Reading a nanobody's interface with prefoldin subunit alpha

The starting design is a nanobody modelled against a helical surface of prefoldin subunit alpha from Candidatus Lokiarchaeota. All structures and binding outcomes here are computed, and none has been measured.

Target sequence: MENNQNFEQQLNQFRYLKEQRDVFQGQFEIINASLGNIFTTKRTLESLEGVNENDEILIPIGGLASIKATIKDTKNVLVSVNQDTVIEKTSEEAIEFLNKLIEQHNNQLKFLKERIFALDTNLQGMNQMLQNRMSQQ

Starting nanobody: QLQLVESGGGLVQPGGSLRLSCEASGSIFTRYIMAWYRQAPGKQRELVAWITSDGIAGYADSVKGRFTISRDNAKNTVYLQMNSLRPEDTAIYYCAAESESRPDDETHWGKGTPVTVSS

Structure prediction before any mutation:
């Protein structure tokens, strides 16, 4: 006779794996959103190619207003390469760096997708088994 | 060289739907993350949606829940299904291709397809 502690261990394992799956899903969403931010950054850098030092541009403030400005440095940008480090790069060097980040983010997304899929498959199987044992009570 | 041709734009009433297509040729389609951008009159071109070669999709906050990006790698085509369209969705929509793994590749652009949401 199987005891209630074995069934409770299976329920606890299911809950634990579901929590783990939810953590991976959160990481996946953060990295995917960051990928979109990289694309937007590249587009903005590419648009600077035609801008001269005295050209007037609009800088959005919070989405409801903009200010007029000129660009002091049309050839170089400051790029955050980690949490605490900003490095000056040319626009071309910055785009190359962003392309490498795209590759890294894409590889991370593939990994997380595979981990989430494996967990979802296991959770589906465990849920079916637990439902069958509950229906036999 | 990669060529991108958009189609499916047009005039639609608020609340309506359109499906944009972008057919790619001249290069290996699965090497690229495909994206849709849009540019309204007097505004900067903005990212709308993207999809990796493995089908991982993402969206700008302004279109989440209303737009769906998809791709058919066998047909070298990316789609943008636009539902619940609003006047602020009025823009020229551009297909773009970004390299997944080659940092020296340029972004490839289509010529755009106009979408107007108006009664």
């Amino acid at each position: 006779m199987e005891n209630n502690q074995n069934f409770e261990q299976q329920l606890n394992q299911f809950r634990y794996l579901k929590e783990q799956r939810d953590v991976f899903q959160g990481q996946f969403e953060i990295i995917n959103a960051s990928l979109g931010n990289i694309f937007t950054t590249k587009r903005t850098l590419e648009s600077l190619e035609g801008v001269n030092e005295n050209d007037e541009i609009l800088i959005p403030i919070g989405g409801l207003a903009s200010i007029k400005a000129t660009i002091k440095d049309t050839k170089n940008v400051l790029v955050s390469v980690n949490q605490d480090t900003v490095i000056e790069k040319t626009s071309e060097e910055a785009i190359e760096f962003l392309n490498k980040l795209i590759e890294q983010h894409n590889n991370q997304l593939k990994f997380l997708k595979e981990r989430i899929f494996a967990l979802d498959t296991n959770l589906q199987g465990m849920n079916q088994m637990l439902q069958n044992r509950m229906s036999q009570q | 060289q990669l060529q991108l041709v958009e189609s499916g734009g047009g005039l639609v009433q608020p609340g309506g739907s359109l499906r944009l297509s972008c057919e790619a040729s001249g290069s290996i389609f699965t090497r690229y993350i495909m994206a849709w951008y849009r540019q309204a009159p007097g505004k900067q071109r903005e990212l709308v949606a993207w999809i990796t070669s493995d089908g991982i999709a993402g969206y700008a906050d302004s279109v989440k829940g209303r737009f769906t990006i998809s791709r058919d790698n066998a047909k070298n085509t990316v789609y943008l299904q636009m539902n619940s369209l609003r006047p602020e969705d009025t823009a020229i929509y551009y297909c773009a291709a970004e390299s997944e793994s080659r940092p020296d590749d340029e972004t490839h652009w289509g010529k755009g397809t106009p979408v107007t949401v108006s009664s």

Residues are numbered sequentially along each chain, not by an antibody scheme. The target's Phe39 is surrounded by the binder's Ile33 (CDR1), Leu47 (framework), Trp50 (CDR2) and Glu98 (CDR3), while framework residues Tyr37 and Trp109 rest against target Arg43. CDR2 also hydrogen bonds to target Asn32 and reaches across to Phe28, Leu109, Lys110 and Lys113. CDR3 meets the target's Lys42, Asn99, Lys100 and Asn106. Each mutant is made from, and compared with, the best design so far, which we call the baseline.

What happens if we change the binder's Ser101 to Lys, in CDR3?

Result: Predicted affinity falls sharply, and the baseline stands. Ser101 only grazes target Glu103. A lysine might be expected to pair with that acid, but the mutant cannot be placed reliably on the target, so a nearby opposite charge is evidently not enough.

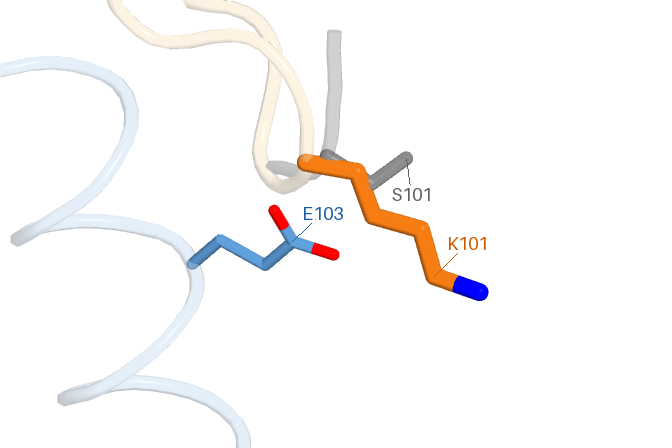
Ser101 to Lys on the earlier pose beside target Glu103, with the old side chain gray, the new one orange and the target blue. In every panel, a dashed line is a polar contact in that particular model; the description keeps to bonds found in a majority of the models.

How does the binder respond to changing Thr52 to His, in CDR2?

Result: This mutant is predicted to bind far more weakly and is set aside. Thr52 lightly touches target Leu35 and Asn106, and with histidine no dependable arrangement emerges. The ring may be a poor fit where the smaller threonine sits.

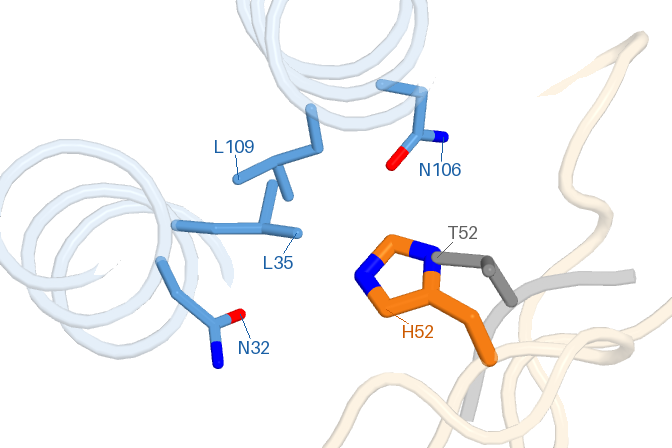
Thr52 to His, with target Asn32, Leu35, Asn106 and Leu109.

What if we remove a charge from CDR2 while keeping the shape, taking Asp54 to Asn?

Result: The edit is computed to be strongly unfavorable, so Asp54 stays. The aspartate lies against target Lys110 and makes a backbone hydrogen bond with Lys113, whereas the mutant's placement is uncertain. Since the two side chains are so alike in size, the negative charge near these lysines probably matters.

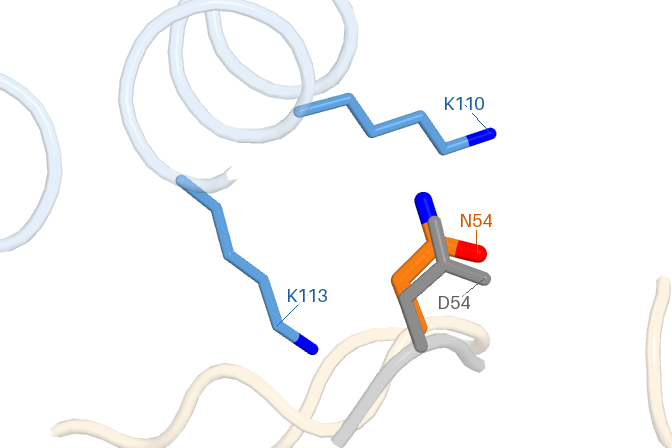
Asp54 to Asn on the earlier pose, with target Lys110 and Lys113.

Further along CDR2, what comes of changing Ala57 to Gln?

Result: Predicted affinity is much lower, and we keep alanine. Ala57 has a backbone hydrogen bond with target Asn32. The longer glutamine may disturb that close approach, though the mutant's model is too uncertain to show it.

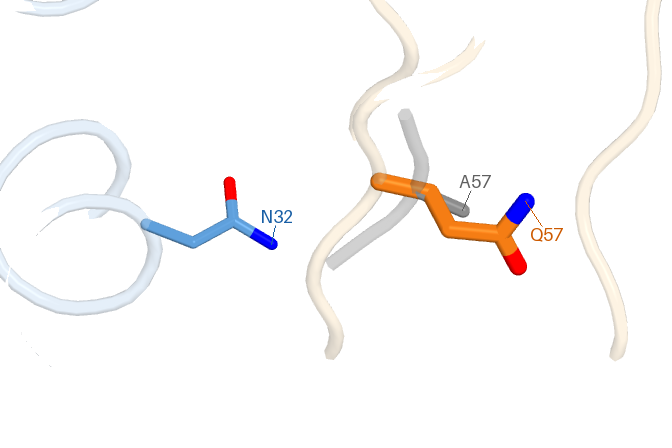
Ala57 to Gln on the earlier pose, with target Asn32.

Suppose a CDR3 acid becomes hydrophobic, Glu98 to Leu. What would you expect?

Result: The mutant is predicted to bind far worse and is dropped. Glu98 both leans on target Phe39 and forms a salt bridge with Lys42. Leucine could in principle cover the ring but cannot pair with the lysine, which may be why it yields no convincing complex.

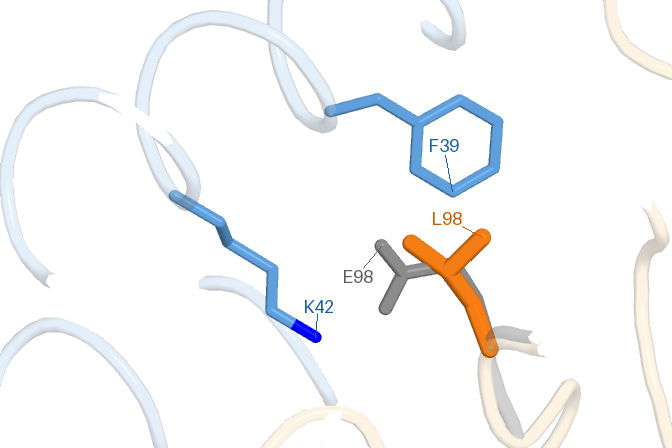
Glu98 to Leu on the earlier pose, with target Phe39 and Lys42.

What about shortening another CDR3 acid by one carbon, Glu100 to Asp?

Result: Predicted affinity rises, and this mutant becomes the baseline. Glu100 rests on target Asn106 and hydrogen bonds to it, yet Asp100 has no persistent target contact. Meanwhile, binder Asp105 gains a backbone hydrogen bond with target Asn99. The shorter side chain may let the loop settle differently, so that the benefit appears away from the edit.

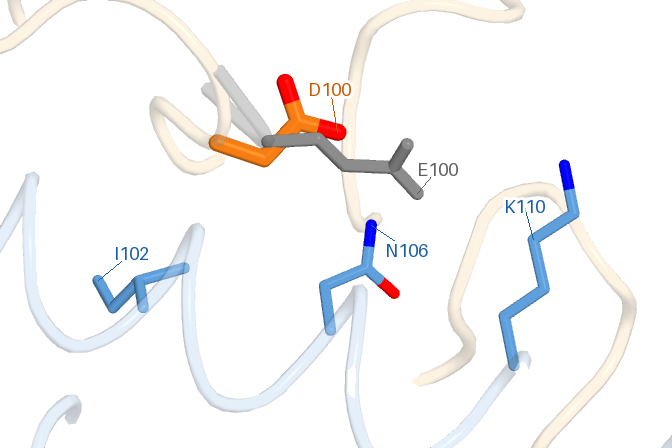
Glu100 to Asp, with target Ile102, Asn106 and Lys110.

With Asp100 in place, what follows from changing its CDR3 neighbour Ser99 to Thr?

Result: Predicted affinity drops steeply, and serine is retained. Ser99 brushes the target's Lys42, Asn99 and Ile102, while the mutant has no trustworthy position on the target. Threonine adds just a methyl group, but branching so near the backbone could crowd the site or reshape the loop.

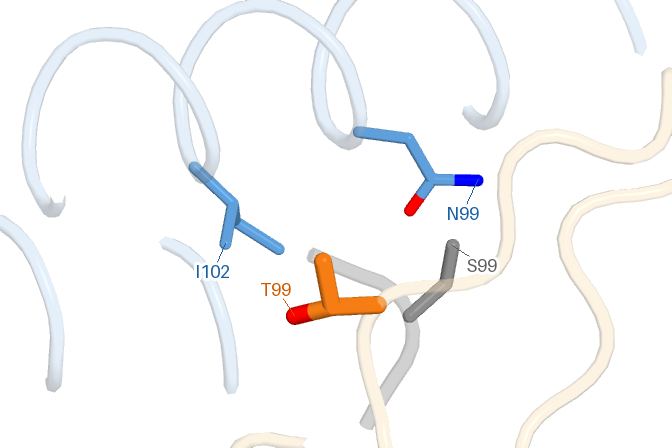
Ser99 to Thr on the earlier pose, with target Asn99 and Ile102.

Back in CDR2, what does adding a side chain do, as in Gly55 to Leu?

Result: The mutant is predicted to bind more tightly, so the baseline now carries both Leu55 and Asp100. Gly55 makes no lasting contact, and Leu55 just reaches target Lys113. Leucine may cover a little of the lysine's hydrocarbon stem or restrict the loop's motion, but so light a contact does not fully explain the gain.

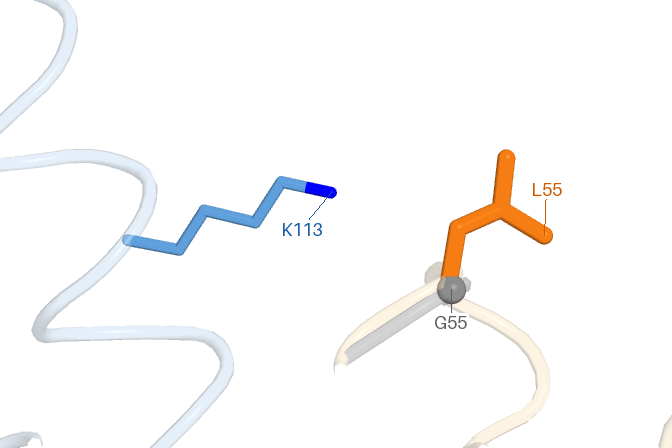
Gly55 to Leu, with target Lys113.

On this baseline, how does the CDR2 edit Thr52 to Val fare?

Result: It is computed to be highly unfavorable and is discarded. Valine loses threonine's light contacts with target Leu35 and Asn106, and the binder shifts. Binder Ile33 leaves target Asn106, and binder Asp54 loses both Lys110 and Lys113. Valine is about the size of threonine but lacks its hydroxyl. Taken with the histidine mutant, this suggests that the position needs to be both small and polar.

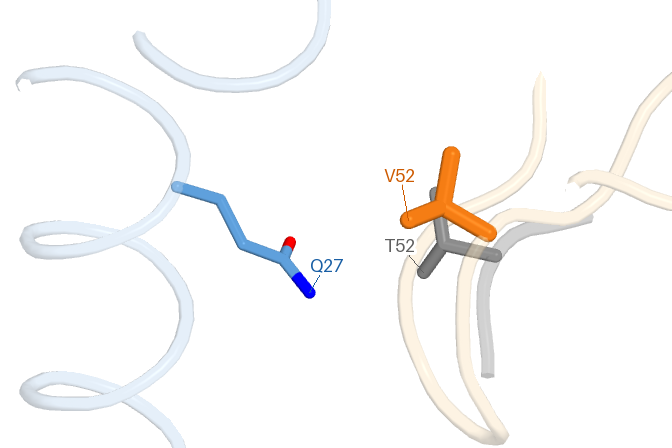
Thr52 to Val, with the old binder laid onto the new pose and target Gln27 drawn.

What if we make a CDR2 side chain smaller and more polar, Ile56 to Thr?

Result: The mutant is predicted to bind much more weakly, leaving the baseline unchanged. Ile56 nestles among target Phe28, Leu109 and Lys113, whose ring and carbon chains suit a hydrophobic partner. Threonine presumably covers this patch poorly, although its own contacts cannot be established.

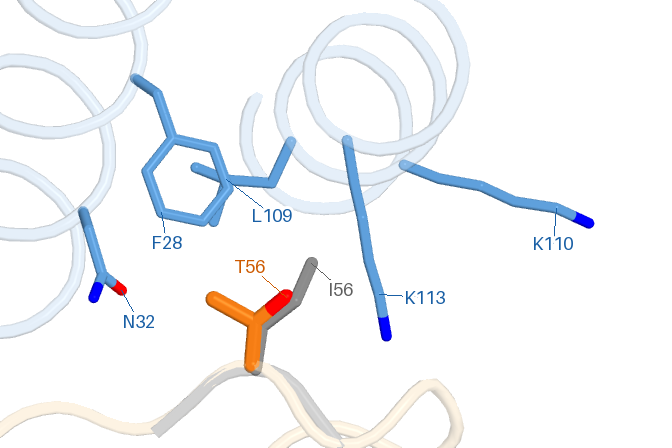
Ile56 to Thr on the earlier pose, with target Phe28, Asn32, Leu109, Lys110 and Lys113.

What does a large aromatic group do in CDR2, if we change Asp54 to Trp?

Result: Predicted affinity is far lower, and Asp54 again stays. Its contacts with target Lys110 and Lys113 give way to an ill-defined complex. Bulk may contribute, but tryptophan and asparagine both remove the negative charge, which is the simplest explanation for the pair.

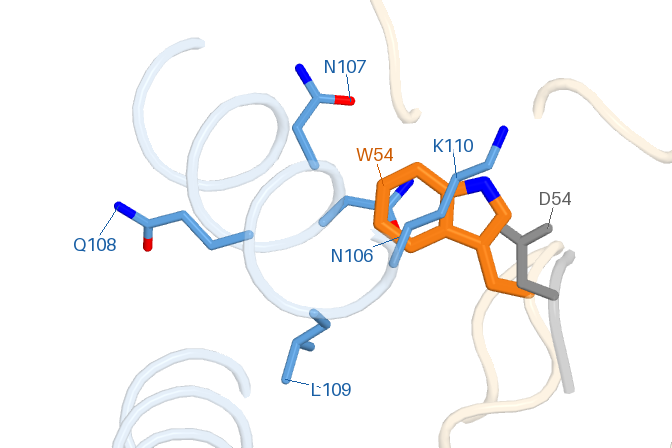
Asp54 to Trp on the earlier pose, with target Asn106, Asn107, Gln108, Leu109 and Lys110.

Now that Leu55 is present, what do you expect of Ser99 to Thr in CDR3?

Result: Once more the mutant is predicted to bind much worse, and it is not kept. Serine's glancing contacts with target Lys42, Asn99 and Ile102 disappear. Binder Ile33 also parts from target Asn106, and binder Thr107 loses a hydrogen bond to target Lys42. These wider losses suggest that serine supports a loop shape on which other contacts depend.

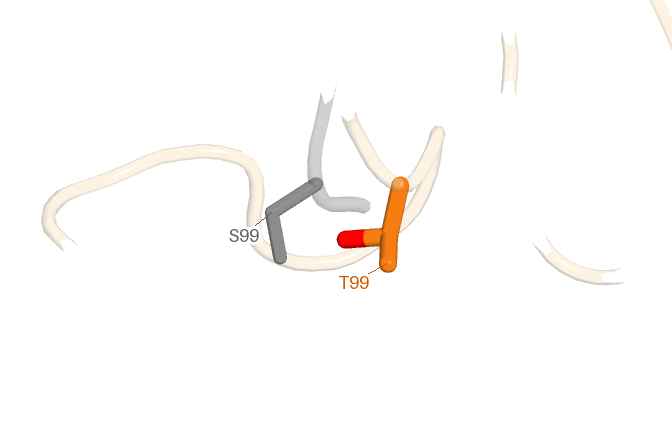
Ser99 to Thr, with the old binder laid onto the new pose and no target residue near enough to draw.

Staying in CDR3, what is the effect of Ser101 to Trp?

Result: Predicted affinity falls a long way, so the baseline holds. Serine's faint contact with target Glu103 is replaced by no binding mode we can trust. Lysine and tryptophan differ chemically but are both large, so limited room or a need for serine in the loop would fit both outcomes.

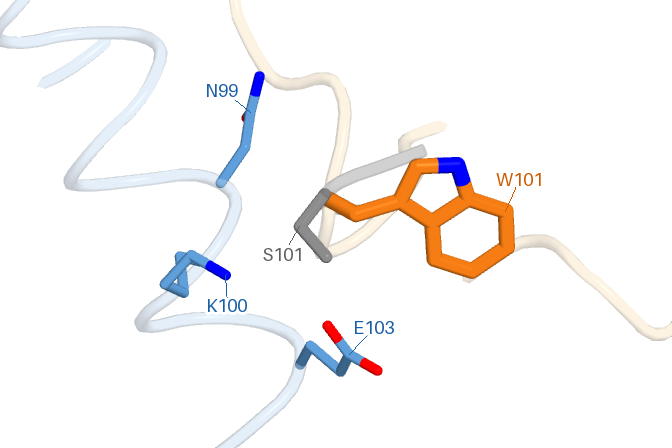
Ser101 to Trp on the earlier pose, with target Asn99, Lys100 and Glu103.

How does the binder take another glycine replacement in CDR2, Gly58 to Tyr?

Result: This edit is computed to be very unfavorable, and glycine remains. Gly58 skims target Asn32, the hydrogen bond partner of binder Trp50 and Ala57. A tyrosine might crowd that cluster or strain the backbone, but the mutant's placement is too doubtful to tell.

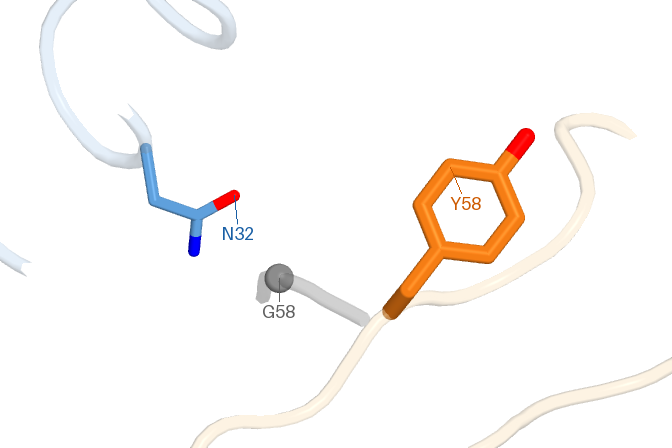
Gly58 to Tyr, with target Asn32.

What happens with a short, branched side chain in CDR3, Glu98 to Val?

Result: The mutant is predicted to bind far more weakly and is rejected. In the baseline, Glu98 touches target Phe39 and forms salt bridges with both Lys42 and Arg43. The mutant is modelled in a different pose, with Val98 against target Phe7, Met134 and Gln137. As with leucine, losing the acid appears to remove an anchor to the original site.

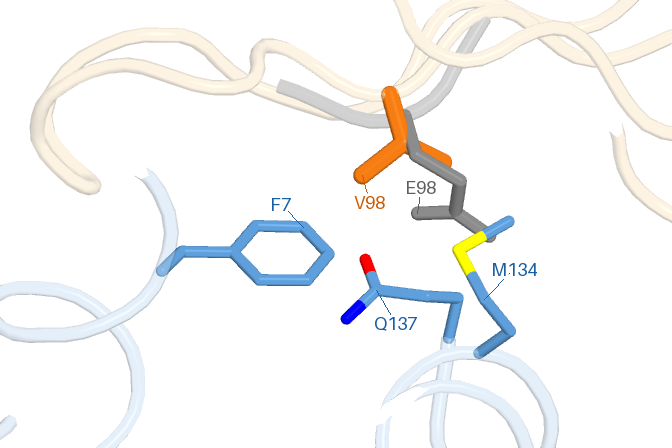
Glu98 to Val, with the old binder laid onto the new pose and target Phe7, Met134 and Gln137 drawn.

The best design overall carries Gly55 to Leu and Glu100 to Asp. Its predicted affinity is higher than that of the starting design, and its interface is modelled with confidence.

Final nanobody: QLQLVESGGGLVQPGGSLRLSCEASGSIFTRYIMAWYRQAPGKQRELVAWITSDLIAGYADSVKGRFTISRDNAKNTVYLQMNSLRPEDTAIYYCAAESDSRPDDETHWGKGTPVTVSS

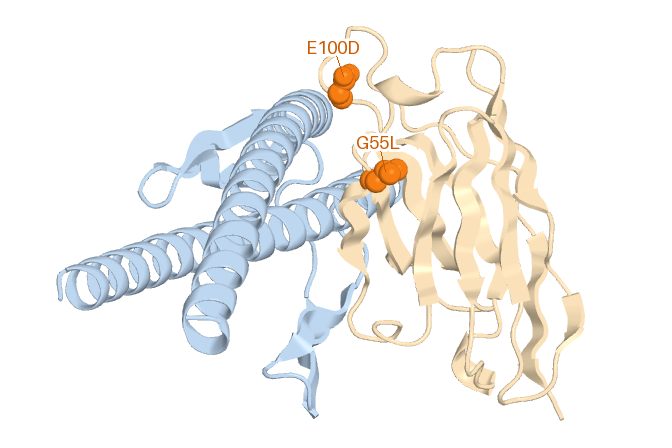
The whole final complex, with the target pale blue, the binder pale orange and the changed side chains, Leu55 and Asp100, as orange spheres.

So what does this target want from a binder? The predictions favor hydrophobic and aromatic cover for target Phe39, supplied by binder Ile33, Leu47 and Trp50, with binder Tyr37, Thr107 and Trp109 gathered around target Arg43. None of these binder positions is edited here, so their roles rest on modelled contacts alone. The mutants point to acids facing the target's basic patches, Glu98 at Lys42 and Arg43, and Asp54 at Lys110 and Lys113. They also point to a hydrophobic Ile56 against target Phe28 and Leu109.

Around those anchors, the predictions favor keeping the binder's Thr52, Ser99 and Ser101 small and polar, and Ala57 and Gly58 compact beside target Asn32. They argue against neutralizing the anchoring acids, making position 56 polar, or assuming that a lightly touching residue has room to grow. The predicted gains come from leucine at 55 and aspartate at 100, which have little direct contact with the target and leave the anchors in place.